Design review of a nanobody against ribosome silencing factor

A tryptophan on a beta strand was the most distinctive residue of the site on ribosome silencing factor from Marasmitruncus massiliensis. The site also took in hydrophobic and charged strand residues and an adjacent phenylalanine and tyrosine on a helix. All structures and binding outcomes here were computed, not measured.

Target sequence: MNALTAIEKVHAVASMLNNKKAKDITAIEIKDLTTLGDYFIIASGSSSTQVKALCDAVEDGMTSLGFEPLRVEGYQSGMWVVLDYTEIIVHLFYEQTREFYSLERLWADAPKVALKLED

Starting nanobody (VHH) sequence: QVQLQESGGGLVQPGGSLRLSCAASGRIFSSDYSSWFRQAPGKEREFVAVASFSENKIFYADSVQGRFTVSRDDAKNTVYLQMNSLKPEDTAVYYCAIHRVLGGVILRYYWGQGTQVTVSS

Predicted structure:
């Protein structure tokens, strides 16, 4: 359970989100900007129900790869959910409030990770 | 630690008004978001409003926009939800919440116990 690098985990999570029809999947590298982790993965759901389903999909997929989150926060809200896998942090937003929280603006200087996702 | 207590719920006729209060004990940070949710019987908990008072911005769910208003009394460490033009579909248990944020990441949600609002003739 130790063969995946942080960037490989980013691509795996992005694929899990894409398979569940998440919107606006974005990954950014934060390693040199903060000690919170190495990468953010950010995506949206069209409803609180979909946000919770996206969270479940990431958690199930990561468990099957042998990874458990340090914490999952905000699940019941369905508005901003965080899955903390230490070196990667997954942010799931209700799409209508994503801009309100301004997460991407706060980290606008962070390099983006190129994601190759199937349509 | 933060503990939240809602109050001000009750029975009201359609078209009426109520003001809910959310009293907080413990330290509230300027970076925290204050929010309201509601849950009707047999339905999932739904978003009502979220506010950042330090950034002076509030976002409302479409179903309540123009009818509900969020405000704060810093001296009392209390957030309010003013509900006007109430409809039967507003019947629910209303919850306040605090979203504690550090470095752009939610560290913790704090939830109140809820207060019942019933809109019925």
């Amino acid at each position: 359970m130790n063969a995946l690098t942080a960037i490989e985990k980013v691509h795996a999570v992005a694929s899990m989100l894409n398979n569940k029809k998440a919107k606006d999947i974005t990954a950014i590298e934060i390693k040199d900007l903060t000690t919170l982790g190495d990468y953010f993965i950010i995506a949206s759901g069209s409803s609180s129900t979909q946000v919770k389903a996206l969270c479940d999909a990431v958690e199930d997929g990561m468990t099957s790869l042998g990874f458990e989150p340090l914490r999952v926060e905000g699940y019941q809200s369905g508005m901003w959910v965080v899955l903390d896998y230490t070196e990667i942090i997954v942010h799931l937003f209700y799409e209508q409030t994503r801009e309100f929280y301004s997460l991407e603006r706060l980290w606008a200087d962070a390099p983006k990770v190129a994601l190759k996702l199937e349509d | 630690q933060v503990q939240l207590q809602e109050s001000g719920g009750g029975l009201v006729q359609p078209g009426g008004s109520l003001r809910l209060s959310c009293a907080a004990s413990g330290r509230i940070f300027s970076s925290d978001y204050s929010s309201w949710f509601r849950q009707a019987p047999g339905k999932e908990r739904e978003f009502v409003a979220v506010a950042s008072f330090s950034e002076n911005k509030i976002f409302y769910a479409d179903s309540v926009q123009g009818r509900f208003t969020v405000s704060r009394d810093d001296a009392k460490n209390t957030v309010y939800l003013q509900m006007n033009s109430l409809k039967p579909e507003d019947t629910a248990v209303y919850y306040c919440a605090i979203h504690r944020v550090l470095g752009g990441v939610i560290l913790r949600y704090y939830w109140g116990q809820g207060t019942q609002v019933t809109v019925s003739s």

Numbering runs sequentially along each chain and follows no antibody scheme. At the start, the binder's CDR3 lay against that tryptophan, target Trp80, and nearby strand residues. CDR1 and CDR2 met the helical pair, target Phe100 and Tyr101, while framework aromatics covered target Ser77 and Met79. Each mutant was made from the best design so far, the incumbent, and compared with it.

Mutant 1. With V105I in place, the binder was predicted to match the incumbent. In CDR3, Val105 had rested against target Phe40, Val82 and His91. The longer isoleucine kept Phe40 and exchanged the others for target Leu36 and Trp107, apparently an even trade within a largely hydrophobic patch. The edit was not kept.

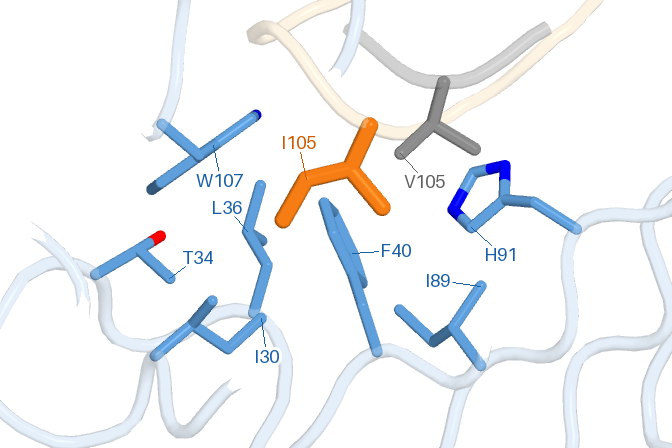
V105I near target Leu36, Phe40, His91 and Trp107, with the old side chain gray, the new one orange and target residues blue. Only one of the repeated predictions is pictured each time, with dashes for its possible hydrogen bonds; the text goes by what most predictions agree on, which may be fewer bonds.

Mutant 2. Y33S/V105D greatly weakened predicted affinity for the target. Tyr33 in CDR1 had packed against target Phe100 and Tyr101, and serine removed its ring, while aspartate put a charge in place of the nonpolar binder Val105. The mutant could not be placed reliably on the target, and this pair alone could not show which edit was responsible. It was discarded.

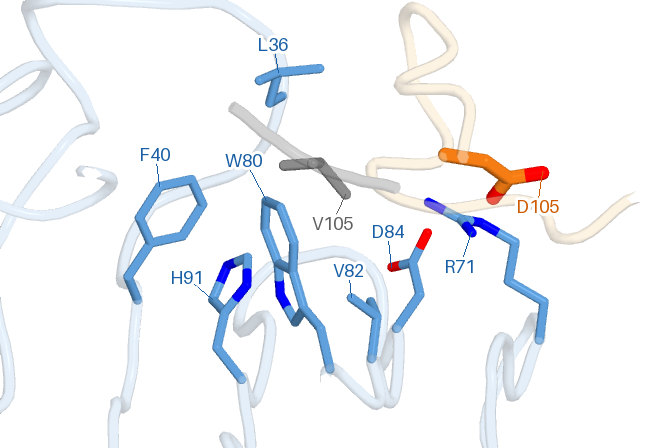
V105D, with the mutant laid onto the earlier design's pose, near target Phe40, Val82 and His91.

Mutant 3. Modelling of V105D alone indicated essentially unaltered binding. Aspartate gave up valine's packing on target Phe40 and Val82 and only grazed His91. That packing therefore seemed dispensable, which pointed to Y33S, alone or in combination, as the cause of the preceding loss. The incumbent kept its valine.

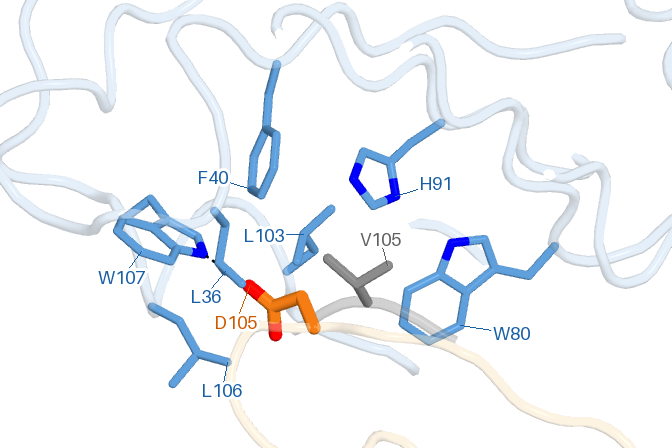
V105D beside target Phe40, Trp80 and His91.

Mutant 4. The modelled complex with the binder bearing Y33T was likely far looser than with the incumbent. No dependable pose emerged, so threonine's contacts were unknown. A short, branched side chain probably could not replace the ring that had lain against target Phe100 and Tyr101, at least in this background. The starting design stood.

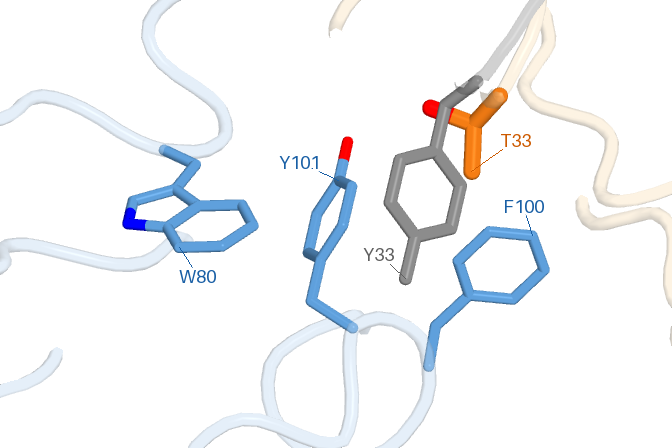
Y33T with target Trp80, Phe100 and Tyr101.

Mutant 5. In the H99Q mutant, predicted recognition of the target was improved over the incumbent. His99 in CDR3 had hydrogen-bonded to target Tyr101, and glutamine both kept that bond and packed against the tyrosine. Its flexible, neutral side chain may have fitted more closely than the rigid imidazole ring. H99Q was carried forward in the new incumbent.

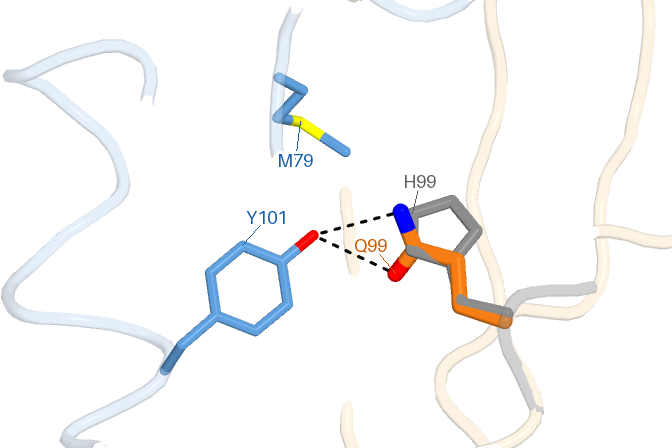
H99Q beside target Met79 and Tyr101.

Mutant 6. With G103F in place, the binder was expected to perform about as well as the incumbent. Gly103 in CDR3 had only brushed target Leu36, Phe40, Leu106 and Trp107. Phenylalanine settled against Leu36, a chemically suitable partner, but the added contact brought no evident gain and the edit was dropped.

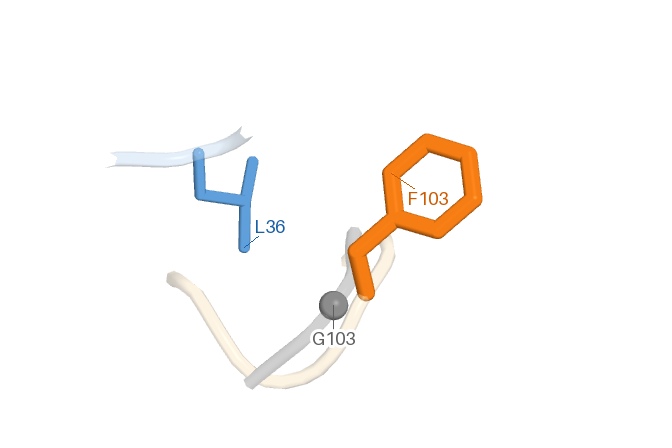
G103F next to target Leu36.

Mutant 7. G104L left predicted affinity about where it was. Gly104 in CDR3 had made glancing contact with target Trp80, His91, Leu103, Leu106 and Trp107, whereas leucine packed against Trp107. Nearby, binder Val105 traded target Val82 for Trp107, binder Leu107 gained target Trp80 and Val82, and binder Ile106 lost Trp80. Gains and losses may have cancelled, and glycine stayed.

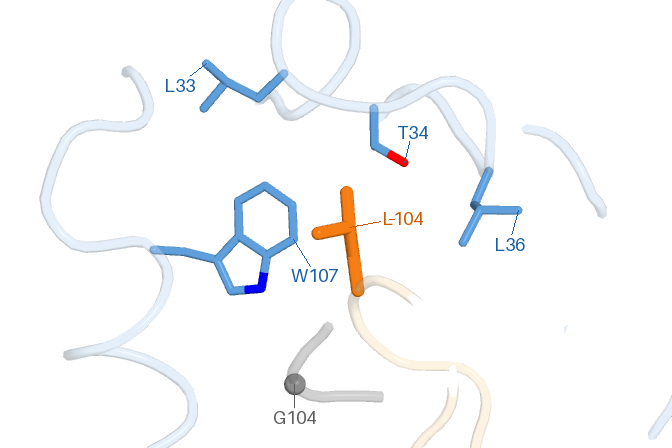
G104L, with the old binder laid onto the new pose, near target Thr34, Leu36 and Trp107.

Mutant 8. Modelling of Y33W/G103I indicated impaired binding. Binder Trp33 retained tyrosine's contacts with target Phe100 and Tyr101 and added Trp80, while binder Ile103 leaned on target Leu36. Binder Val105 left target Val82 and His91 for Leu36, binder Ile106 lost target Trp80, and binder Leu107 gained Trp80 and Val82. The extra bulk may have strained the fit, but neither edit was isolated. Neither was kept.

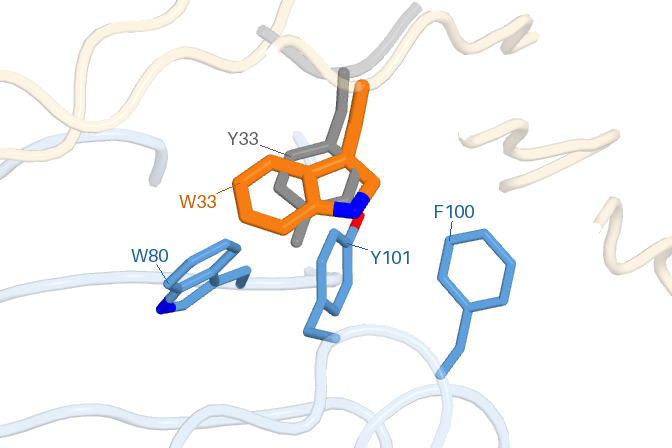
Y33W among target Trp80, Phe100 and Tyr101.

Mutant 9. The predicted complex with the binder bearing I58L was likely no tighter or looser than with the incumbent. Both isomers at this CDR2 position merely skimmed target Phe100, so their branching probably mattered little. Binder Val50 lost its contact with target Tyr101 at no apparent cost. The incumbent was unchanged.

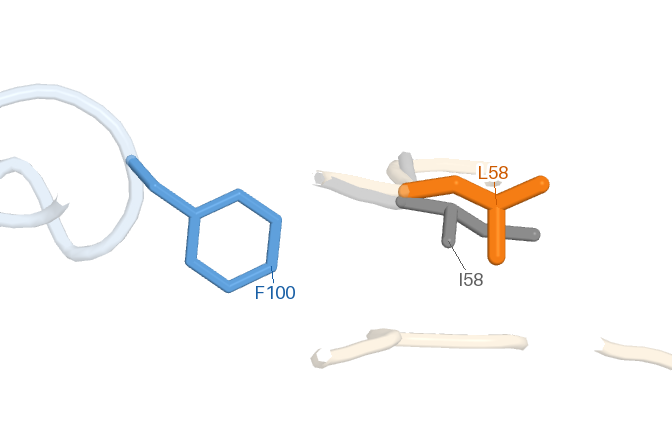
I58L near target Phe100.

Mutant 10. In the Y109K mutant, computed recognition of the target was far poorer than in the incumbent. Tyr109 in CDR3 had lain against target Gly74 and Ser77, hydrogen-bonded to Ser77 and the Trp80 backbone, and bonded through its own backbone to target Glu73. The mutant had no trustworthy pose. Flexible, charged lysine presumably could not reproduce a flat ring with a precisely held hydroxyl, and tyrosine was retained.

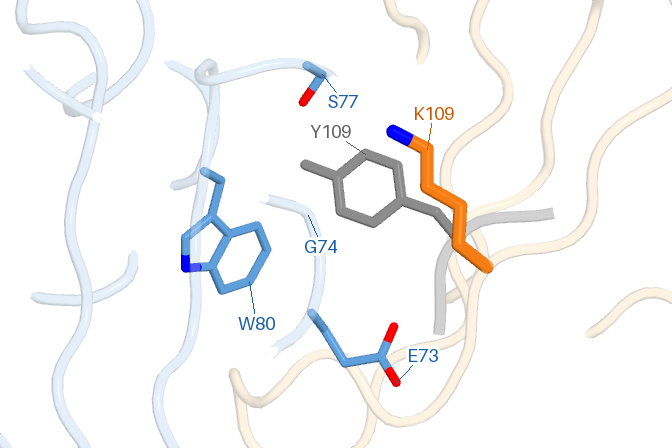
Y109K with target Glu73, Gly74, Ser77 and Trp80.

Mutant 11. With V105W/L107W in place, the binder was predicted to underperform the incumbent. Binder Trp105 kept target Phe40 and His91, lost Val82, and added Leu36, Ile89 and Trp107. At binder position 107, where leucine had scarcely reached target Arg71 and Glu73, tryptophan covered Glu73, Trp80 and Val82. However, binder Tyr109 lost its bond to the target Trp80 backbone, and binder Val50 and Ile106 lost their packing on target Tyr101 and Trp80, respectively. The large rings may have displaced more useful interactions, and the pair was dropped.

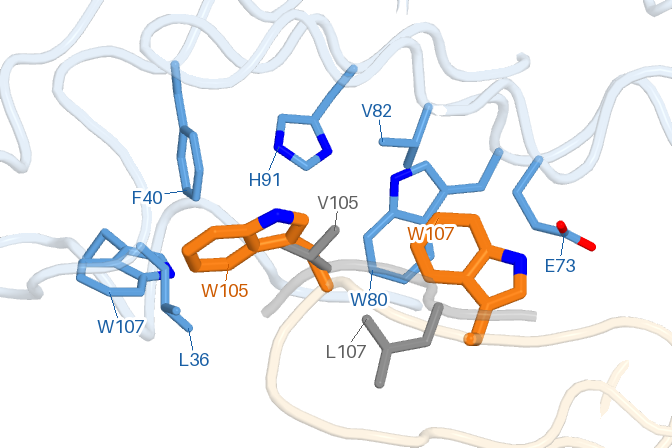
V105W/L107W among target Leu36, Phe40, Glu73, Trp80, Val82, His91 and Trp107.

Mutant 12. K57I/F59D sharply weakened predicted affinity. In CDR2, Lys57 had packed against target Phe100 and hydrogen-bonded to its backbone, and Phe59 had covered target Gln96, Thr97 and Phe100. Isoleucine has no side-chain hydrogen-bond donor and aspartate no aromatic face, so either edit could have loosened the hold on this helix. No reliable pose was found, and both were discarded.

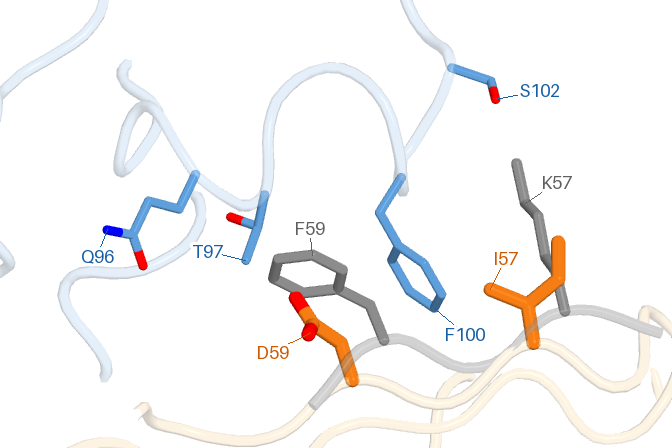
K57I/F59D beside target Gln96, Thr97, Phe100 and Ser102.

Mutant 13. Modelling of Y33T, now alongside Gln99, indicated roughly unaltered binding. Threonine made only faint contact with target Phe100 and Tyr101, where tyrosine had packed, and binder residues 105 to 107 changed partners as in mutant 8. Only H99Q separated this sequence from mutant 4, suggesting that glutamine's hold on target Tyr101 had made the ring at position 33 less necessary. Tyr33 remained in the incumbent.

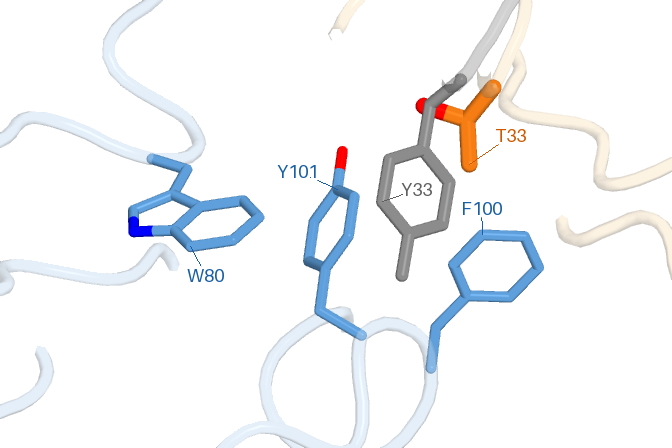
Y33T near target Trp80, Phe100 and Tyr101.

Mutant 14. The modelled complex with the binder bearing A51I/S52I was likely much looser than with the incumbent. Both small CDR2 residues had lightly touched target Phe100. Binder Ile51 found no consistent partner, and although Ile52 packed against Phe100, binder Lys57 lost its bond to that residue's backbone. Crowding by either isoleucine was a plausible cause, and the pair was rejected.

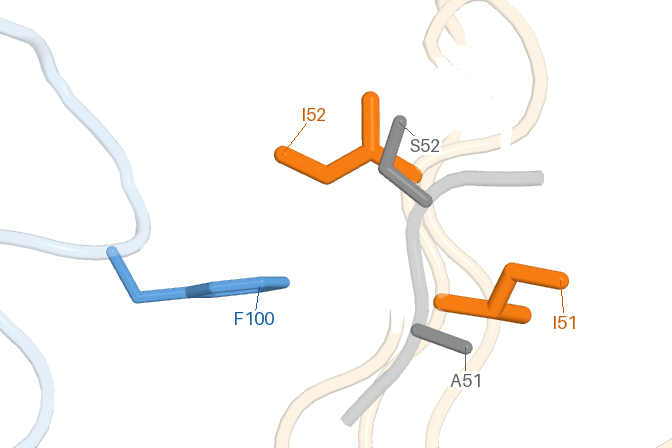
A51I/S52I next to target Phe100.

Mutant 15. In the V101P/I106N mutant, predicted recognition of the target was better than in the incumbent. Both original CDR3 residues had rested on target Trp80. Binder Pro101 made no lasting target contact, while Asn106 hydrogen-bonded to target Arg71 and Asp84, which suit an amide that can both accept and donate. Binder Leu107 took up target Trp80 and Val82, and binder Val105 left target Val82 and His91 for Leu36. Those shifts had brought no gain in mutants 8 and 13, so the new bonds or stiffening by proline were likelier causes, though the edits were not separated. Both joined H99Q in the incumbent.

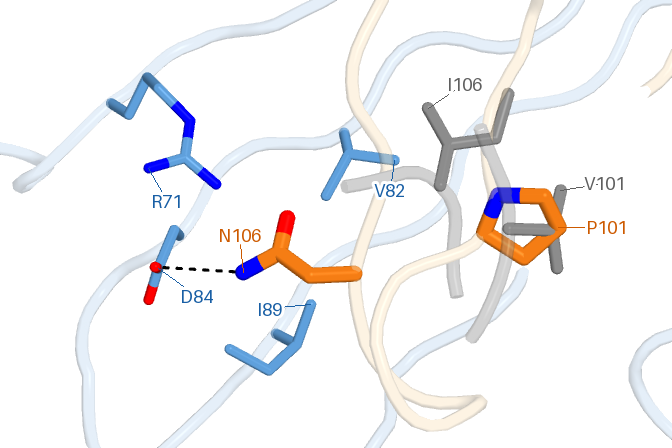
V101P/I106N, with the old binder laid onto the new pose, near target Arg71, Val82, Asp84 and Ile89.

Mutant 16. With Q99E in place, the binder was predicted to fall far short of the incumbent. Glutamate kept glutamine's hydrogen bond and packing with target Tyr101, so the local contacts did not explain the loss. Elsewhere, binder Tyr109 lost its backbone bond to target Glu73, binder Leu107 moved from target Val82 to Tyr101, binder Asn106 gained Val82, and binder Arg108 drew away from target Arg71. The cost of partly burying a negative charge may have unsettled the loop. Gln99 stayed.

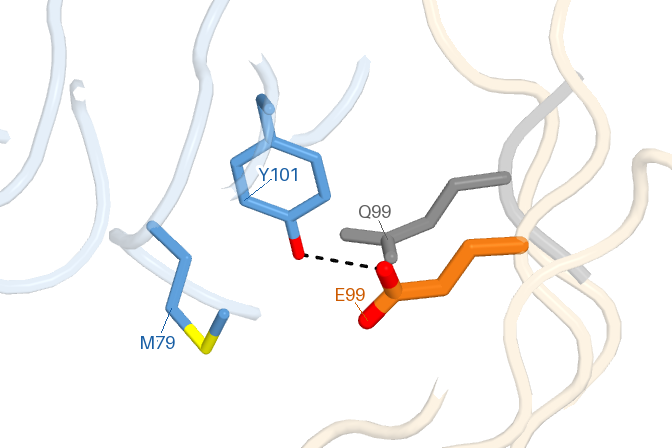
Q99E beside target Met79 and Tyr101.

Mutant 17. G104K greatly reduced predicted affinity. In this incumbent, the backbone of binder Gly104 had hydrogen-bonded to target Trp107, and lysine replaced that bond with packing. Leucine had been tolerated here before the bond appeared, so either the revised loop had come to depend on glycine or a charge suited the nonpolar surroundings poorly. The edit was not kept.

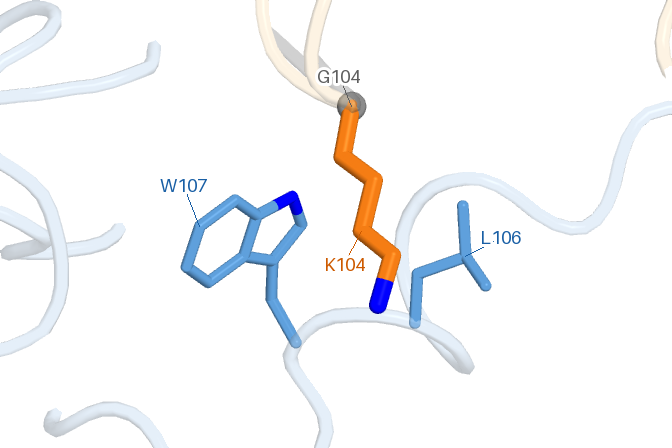
G104K near target Leu106 and Trp107.

The best design overall was mutant 15, carrying H99Q/V101P/I106N. It was predicted to bind far better than the starting nanobody, and its interface was modelled with confidence.

Final sequence: QVQLQESGGGLVQPGGSLRLSCAASGRIFSSDYSSWFRQAPGKEREFVAVASFSENKIFYADSVQGRFTVSRDDAKNTVYLQMNSLKPEDTAVYYCAIQRPLGGVNLRYYWGQGTQVTVSS

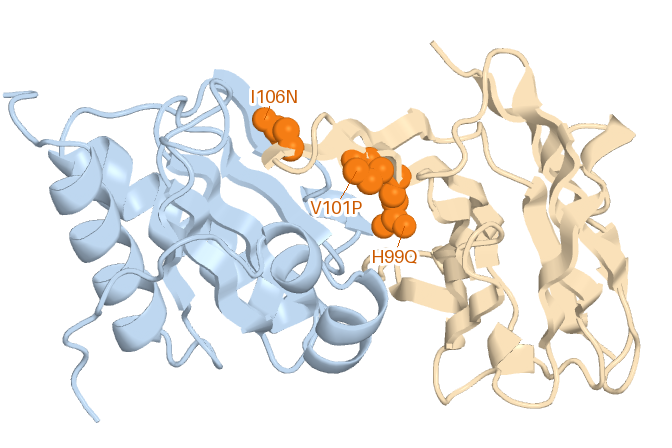
The whole final complex, with the target pale blue, the binder pale orange and the side chains of H99Q/V101P/I106N as orange spheres.

At target Phe100 and Tyr101, the predictions favored a neutral amide at binder position 99, supported by Tyr33 and by the pairing of a long hydrogen-bond donor at 57 with an aromatic ring at 59. Around target Ser77 and Trp80, they favored the ring and hydroxyl of binder Tyr109. Along the strands, they favored binder Pro101 together with Asn106, which presented an amide to target Arg71 and Asp84 while binder Leu107 covered target Trp80 and Val82 and binder Gly104 bonded to target Trp107. The framework's Phe37, Phe47 and Trp111, and its Glu44 salt bridge to target Lys52, persisted at the interface but went untested.

The predictions disfavored glutamate at binder position 99, lysine at 104 or 109, and paired increases in bulk at 51 and 52, 33 and 103, or 105 and 107. A small residue at 33 was tolerated only with Gln99 present. Single edits at 58, 103 and 105 changed little, and added hydrophobic bulk never improved predicted binding. Both gains came in mutants that placed a neutral amide against a polar target group.